Interviewer: How does the starting design sit on its target, an MmcQ/YjbR family DNA-binding protein from Alphaproteobacteria?

The target sequence is: MTLDDYNGFCASLPATNHVVQWGGAHVWKVGTKVFAIGGWDQGRQLFVTFKCSDIAYDVLKEQPGLRPAPYLASRGMKWIQRQTSQSMDDGALEDYLRESHRLVALKLTKQARKELGLGAS

The starting minibinder, 76 residues long, is: SNMTKLEVIEEGLKEPAKEYKETGGLSPKAIFSMIQLLIAIRISAEISDDPEDHELAKKYNENPDESFLEQIKKLI

Computed backbone of the complex, before any changes:
């Protein structure tokens, strides 16, 4: 997955916006809340970090090319970073990004969801 | 974990700091590990309502007026 593919996919999800941090981290939000972090391509592999359900986190966290997100895991936050496509191809990553967007959108207030056009869903 | 949020950050900076002190430089691996840590600190503050997370993000905040390398050297 290229940086352009990642940004194009995240932009296609409802009510999303984008900021670049630290000269290379492409951060995607639904409303005010982050659902994806992409960066560190260095012309090789884009690392993508996303929120998981409890079950998905437990399944994914020990698989090759995946790991608990640095620092966030020490906070008890169930986020996975995909470093390689060995256990999770680009199509599967898109499915997990869509789920991350859904999970994070549920943390918005009812008013924020209404203003953003996000349904109960 | 038994570690505070600040202790986790300081632990993540130890190997880059040791490398810099011993060699006068930072390898691509060390630079990459620091970027991951800095972004995670920022994202944690954006997700959290805990004032400590906001204070840590402020302490490790990006300054757009400095080069990335100059900024990360100040953290170690």
């Amino acid at each position: 997955m290229t940086l352009d593919d990642y940004n194009g996919f995240c932009a296609s999800l409802p009510a999303t916006n984008h900021v670049v941090q630290w000269g290379g981290a492409h951060v995607w939000k639904v409303g005010t809340k982050v659902f994806a972090i992409g960066g560190w391509d260095q012309g090789r592999q884009l690392f993508v970090t996303f929120k998981c359900s409890d079950i998905a986190y437990d399944v994914l966290k020990e698989q090759p090319g995946l790991r608990p997100a640095p620092y966030l895991a020490s906070r008890g936050m169930k986020w996975i970073q995909r470093q390689t496509s060995q256990s999770m191809d680009d199509g599967a990553l898109e499915d997990y990004l869509r789920e991350s967007h859904r999970l994070v959108a549920l943390k918005l207030t009812k008013q924020a969801r209404k203003e953003l056009g996000l349904g109960a869903s | 974990s038994n570690m505070t949020k600040l202790e986790v950050i300081e632990e993540g900076l130890k190997e880059p700091a040791k490398e810099y002190k011993e060699t006068g430089g930072l390898s691509p691996k060390a630079i990459f590990s620091m970027i991951q840590l800095l972004i995670a600190i920022r994202i944690s503050a954006e997700i959290s309502d805990d004032p400590e997370d906001h204070e840590l993000a402020k302490k490790y905040n990006e300054n757009p007026d400095e080069s990335f390398l100059e900024q990360i050297k100040k953290l170690i």

Designer: Its second helix supplies most of the interface, lying against target Trp22, Trp40 and Tyr71. Helix 1 meets target Tyr71 and Arg75, helix 3 forms a salt bridge to that arginine, and helices 3 and 4 both reach target Trp22. All structures and binding effects here are computed, and none has been tested by experiment.

Interviewer: What happens with isoleucine 35 to methionine, in binder helix 2?

Designer: Predicted affinity is essentially unchanged. Isoleucine rests on target Trp40, whereas methionine reaches target Trp22 and Gly24, and binder Glu46 gains a hydrogen bond to the backbone of target Val34. The exchange seems even, and the start remains the incumbent, the best design so far.

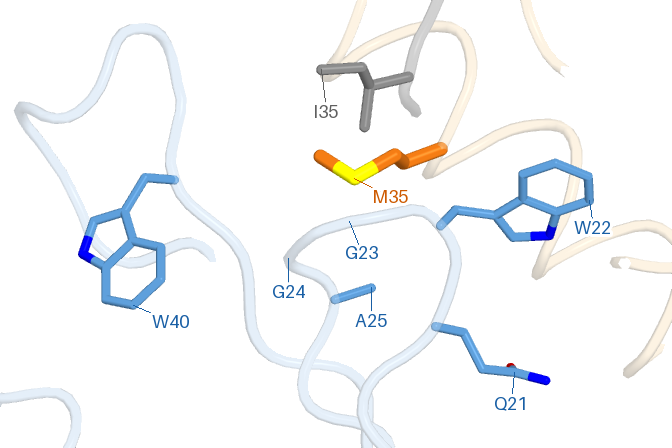
Isoleucine 35 to methionine, with the old side chain gray, the new one orange and target residues, including Trp22, Gly24 and Trp40, blue. These views use one predicted model apiece and draw its polar contacts as dashes; the description keeps to bonds found in a majority of the models.

Interviewer: And leucine 38 to glutamine, on the same helix?

Designer: Predicted binding is weaker. Leucine lies against target Trp22, and the glutamine design cannot be placed reliably. Losing hydrophobic contact may matter in this background, but that is an inference.

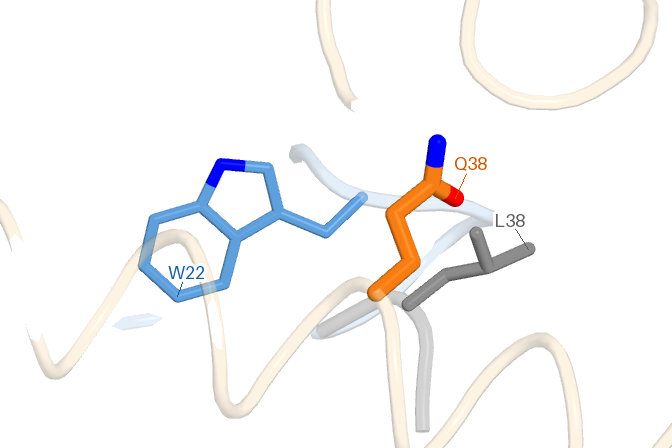
Leucine 38 to glutamine, beside target Trp22.

Interviewer: What about leucine 56 to isoleucine in helix 3, with glutamine 71 to phenylalanine in helix 4?

Designer: That design is inferior by the score. Binder Leu56 originally grazes target Tyr71, and binder Gln71 leans on target Trp22. The new arrangement is uncertain, and neither substitution can be blamed alone.

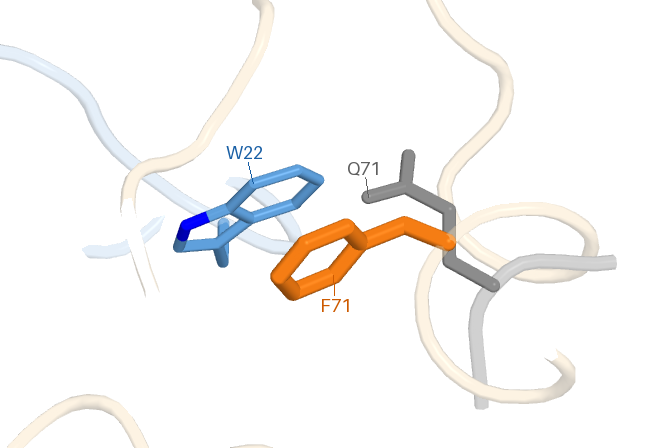
Glutamine 71 to phenylalanine, beside target Trp22.

Interviewer: How does leucine 37 to valine fare, in helix 2?

Designer: Predicted affinity falls sharply. Binder Leu37 sits against the ring of target Tyr71. Valine is shorter and less comfortable in a helix, so it may fail to support that contact, though there is no dependable model to confirm this.

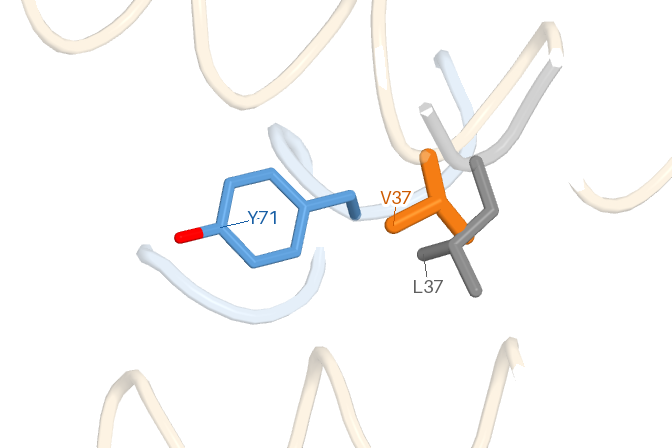
Leucine 37 to valine, near target Tyr71.

Interviewer: Suppose arginine 42 to asparagine, in helix 2, comes with glutamate 62 to isoleucine, in helix 3?

Designer: The pair is predicted to destabilize the complex. Binder Arg42 only brushes target Gln21, while binder Glu62 contacts target Gln21 and Trp22 and hydrogen-bonds to the latter's backbone. An isoleucine side chain cannot make that bond, but with two substitutions and no clear placement, the cause stays open.

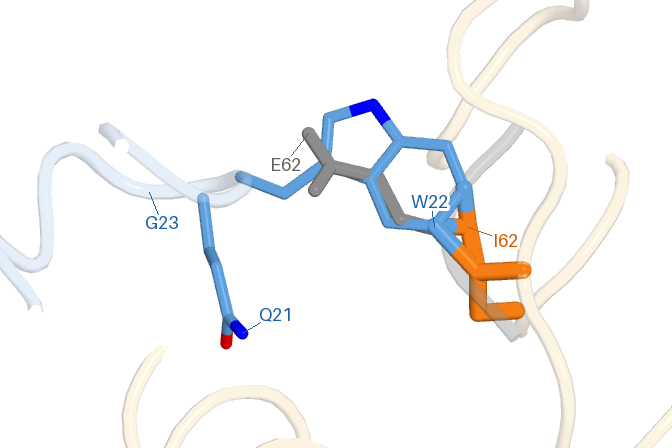
Glutamate 62 to isoleucine, with target Gln21, Trp22 and Gly23.

Interviewer: What of lysine 5 to leucine in helix 1, together with glutamine 71 to lysine?

Designer: Predicted affinity rises. Binder Lys5 holds a positive charge against target Arg75, while the neutral leucine just skims it. Binder Lys71 keeps no steady contact, giving up target Trp22. Binder Asn2 now meets target Arg75, and binder Met3 settles on target Ser74 with a hydrogen bond between their backbones, although binder Ile9 and Ile41 leave target Tyr71. Relief of repulsion is plausible, but neither substitution is isolated. Both carry forward in the new incumbent.

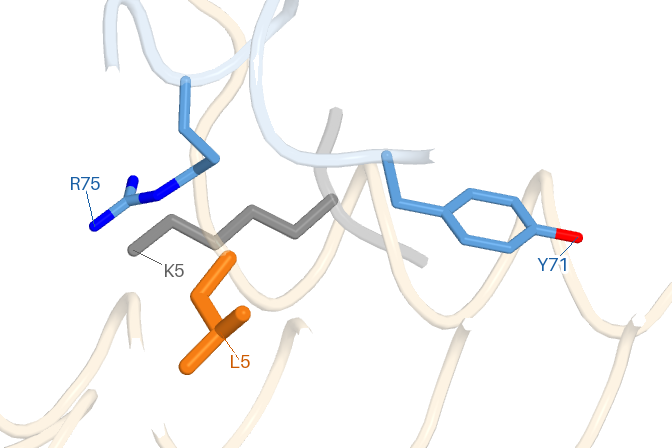
Lysine 5 to leucine, with target Tyr71 and Arg75.

Interviewer: What does leucine 38 to glutamine do in this background?

Designer: Here it gives a better predicted binder and joins the incumbent. Glutamine lies on target Trp22 as leucine does, and binder Ser44 picks up a hydrogen bond to target Arg75. The same substitution is unfavorable in the starting design, so its effect appears to depend on the surrounding sequence.

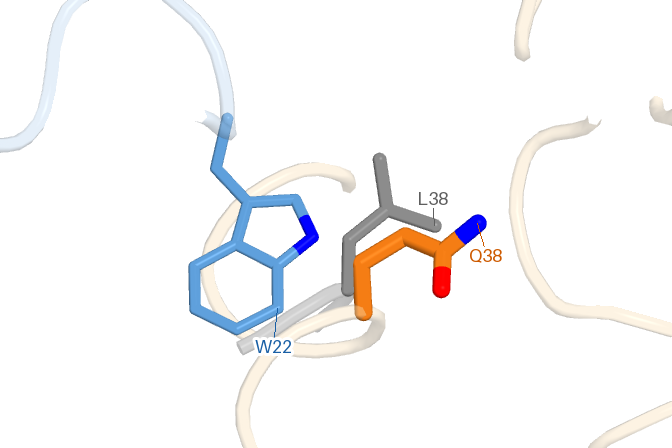
Leucine 38 to glutamine, shown with target Trp22.

Interviewer: And valine 8 to isoleucine, in helix 1?

Designer: Predicted affinity falls. Isoleucine keeps valine's contacts with target Tyr71 and Arg75 and adds target Ser74, but binder Ser44 loses its bond to that arginine. The extra bulk may disturb a useful polar interaction.

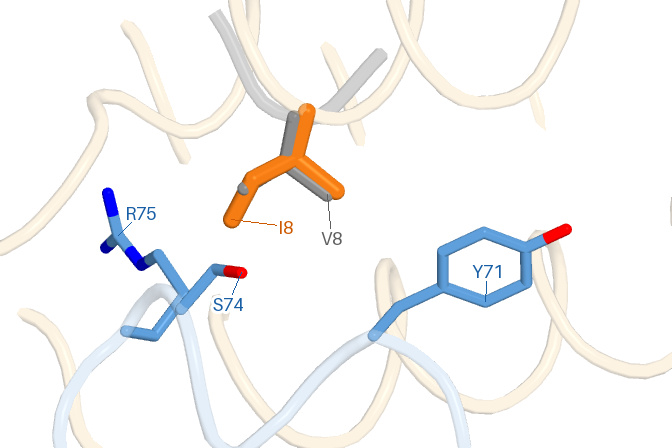
Valine 8 to isoleucine, among target Tyr71, Ser74 and Arg75.

Interviewer: How about asparagine 2 to glutamine in the opening loop, plus glycine 12 to leucine in helix 1?

Designer: This is a far poorer predicted binder. In the incumbent, Asn2 rests against target Arg75 and Gly12 lightly touches target Tyr71. Leucine might crowd that ring, but the design has no trustworthy placement, and the two effects cannot be separated.

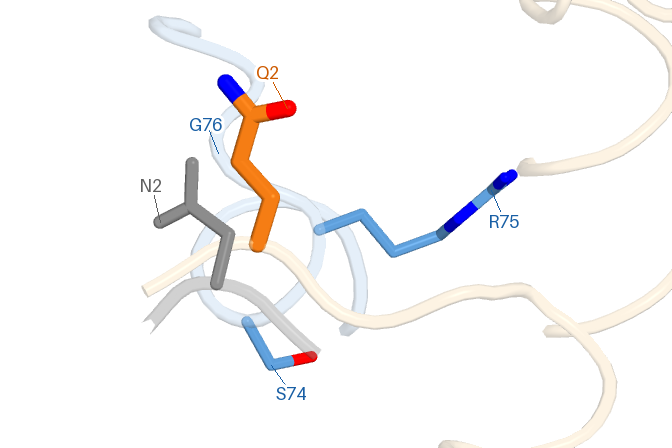
Asparagine 2 to glutamine, near target Ser74, Arg75 and Gly76.

Interviewer: What comes of alanine 40 to phenylalanine, in helix 2?

Designer: Predicted binding is weaker. Alanine fits against target Tyr71 and Leu72, and phenylalanine also reaches target Ile37 and Pro70. Some contacts appear elsewhere, but binder Ser33 loses its hydrogen bond to target Tyr71, binder Phe32 leaves target Phe47, and binder Gln36 leaves target Pro70. The large ring probably shifts a helix that already fits closely.

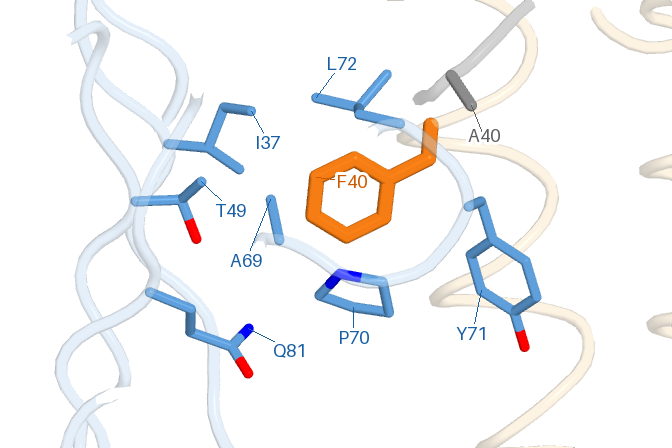
Alanine 40 to phenylalanine, with target residues including Ile37, Pro70, Tyr71 and Leu72.

Interviewer: And methionine 3 to glutamate, in the opening loop?

Designer: It is inferior by the score. Both residues touch target Ser74 and use their backbone to hydrogen-bond with target Ser74 and Arg75. Binder Gln36 gains a bond to target Arg67 and binder Ile35 meets target Gly23, while the bond from binder Ser33 to target Tyr71 disappears. That loss may contribute, but the local contacts do not explain the result.

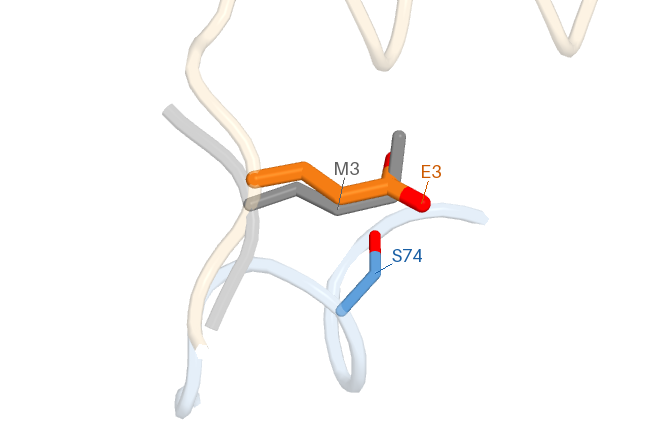
Methionine 3 to glutamate, beside target Ser74.

Interviewer: What about glycine 12 to glutamate with arginine 42 to valine?

Designer: Predicted affinity falls steeply. The incumbent's Gly12 sits just within reach of target Tyr71, and its Arg42 lies on target Trp22 near target Lys29. No reliable complex emerges for the pair, so contacts cannot divide the blame.

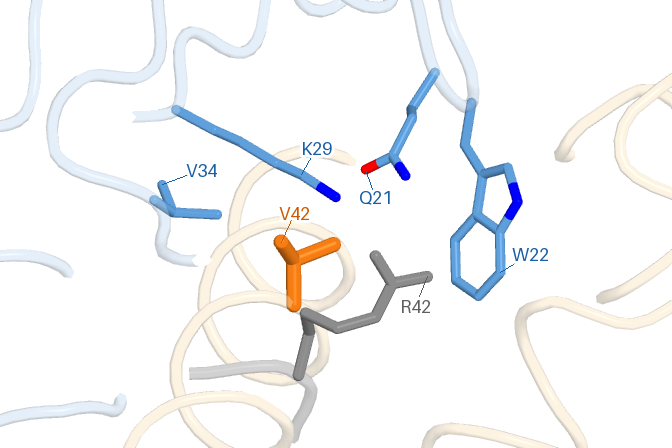
Arginine 42 to valine, with target Gln21, Trp22, Lys29 and Val34.

Interviewer: And glycine 12 to methionine alone?

Designer: That is predicted to destabilize the complex greatly. Glycine's faint contact with target Tyr71 again gives way to an uncertain placement. Every design with a side chain here fares much worse, and this one isolates the position, suggesting that there is little room to fill.

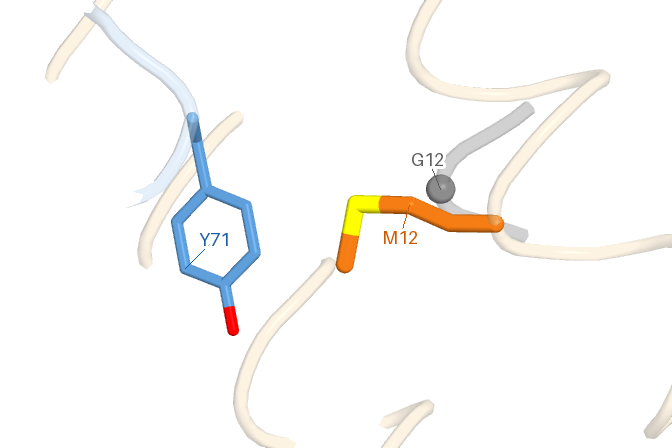
Glycine 12 to methionine, near target Tyr71.

Interviewer: How does phenylalanine 32 to histidine do, in helix 2?

Designer: It makes a poorer predicted binder. Phenylalanine lies against target Phe47, whereas histidine touches target Asp41 and hydrogen-bonds to the backbone of target Trp40. Binder Ile35 gains target Gly23, but binder Ile39 loses target Trp22. The new polar bond apparently does not repay the lost hydrophobic packing.

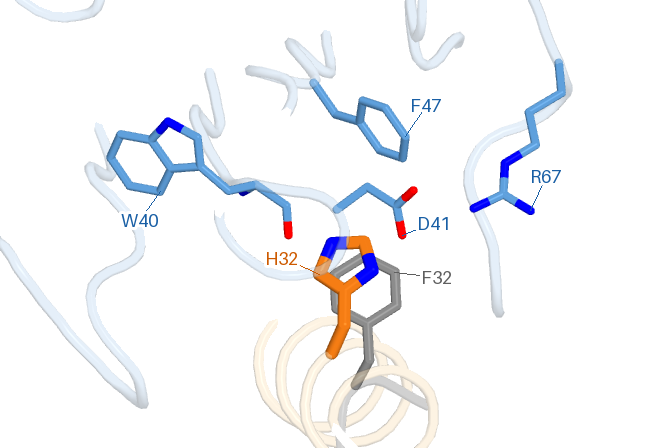
Phenylalanine 32 to histidine, with target Trp40, Asp41, Phe47 and Arg67.

Interviewer: What happens with glutamine 38 to tryptophan?

Designer: Predicted affinity falls. Tryptophan keeps the contact with target Trp22 and adds target Gln21, but binder Ile39 and Arg42 both lose their hold on target Trp22. It seems to gain surface at its neighbors' expense.

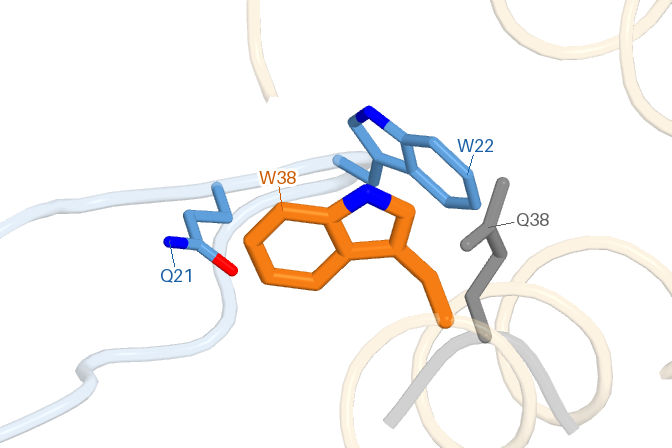
Glutamine 38 to tryptophan, beside target Gln21 and Trp22.

Interviewer: And leucine 5 to phenylalanine, along with serine 33 to aspartate in helix 2?

Designer: Predicted binding is much weaker. Binder Leu5 nestles against target Arg75 in this incumbent, while phenylalanine hardly reaches it. Binder Ser33 hydrogen-bonds to target Tyr71, while aspartate does so through its backbone. Binder Ile43 gains target Ile37, but binder Ser44 loses its bond to target Arg75. The added bulk, the added charge or both could be responsible.

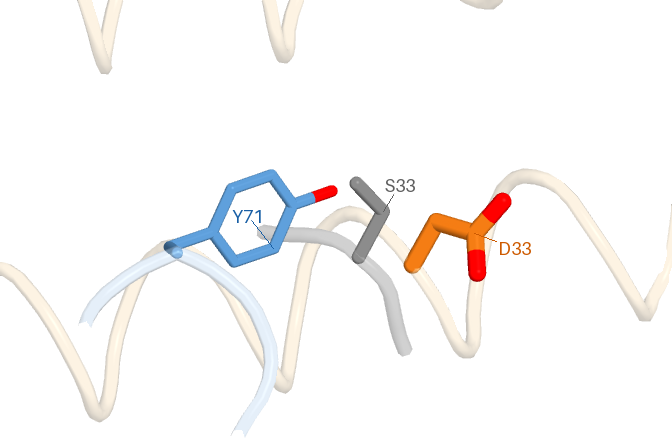
Serine 33 to aspartate, near target Tyr71.

Interviewer: What does arginine 42 to threonine do?

Designer: It is superior by the score and is carried forward. Threonine preserves the contact with target Trp22 while removing a positive charge near target Lys29, which plausibly eases repulsion. Asparagine and valine remove that charge too, but each comes with another substitution that could mask a benefit.

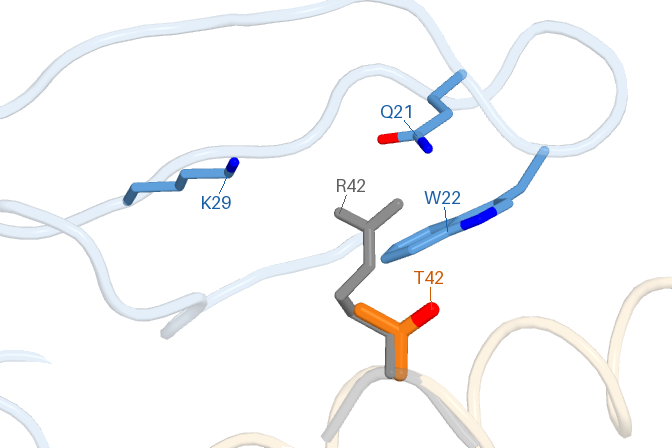
Arginine 42 to threonine, with target Gln21, Trp22 and Lys29.

Interviewer: Which design is best overall?

Designer: This incumbent, a far better predicted binder than the start, with a confidently modeled interface. It carries lysine 5 to leucine, leucine 38 to glutamine, arginine 42 to threonine and glutamine 71 to lysine.

Its sequence is: SNMTLLEVIEEGLKEPAKEYKETGGLSPKAIFSMIQLQIAITISAEISDDPEDHELAKKYNENPDESFLEKIKKLI

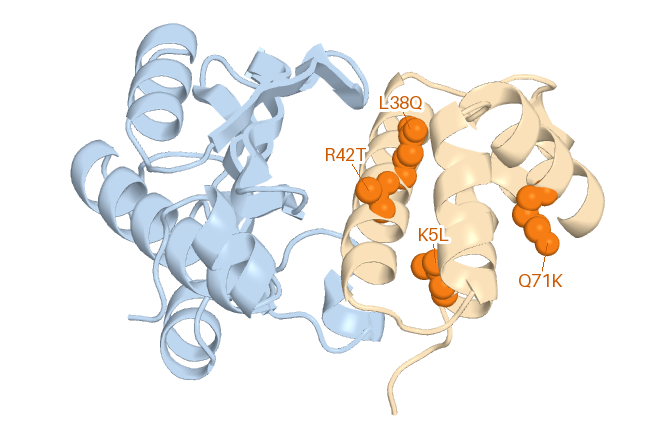
The whole final complex, with the target pale blue, the binder pale orange and side chains that differ from the start as orange spheres.

Interviewer: What does this target want from a binder?

Designer: The predictions favor a closely fitted, largely hydrophobic face on helix 2. That means aromatic Phe32 against target Trp40 and Phe47, Leu37 against target Tyr71, and small Ala40 against target Tyr71 and Leu72. Binder Ile35 and Ile39 cover target Trp22 and Trp40, with methionine tolerated at 35, and binder Ile43 meets target Val34, Leu72 and Trp79. Beside target Trp22, they favor neutral polar Gln38 and Thr42 in the binder, though glutamine's advantage depends on the background.

Around target Arg75, the favored binder has aliphatic Leu5 and Val8, backbone bonding from Met3, a hydrogen bond from Ser44 and a salt bridge from Asp53. The predictions suggest keeping positive charge away from target Arg75 and Lys29. In the binder, they disfavor extra bulk at 8, 38 and 40, histidine at 32 and glutamate at 3, and most strongly, among single substitutions, shortening Leu37 or replacing Gly12.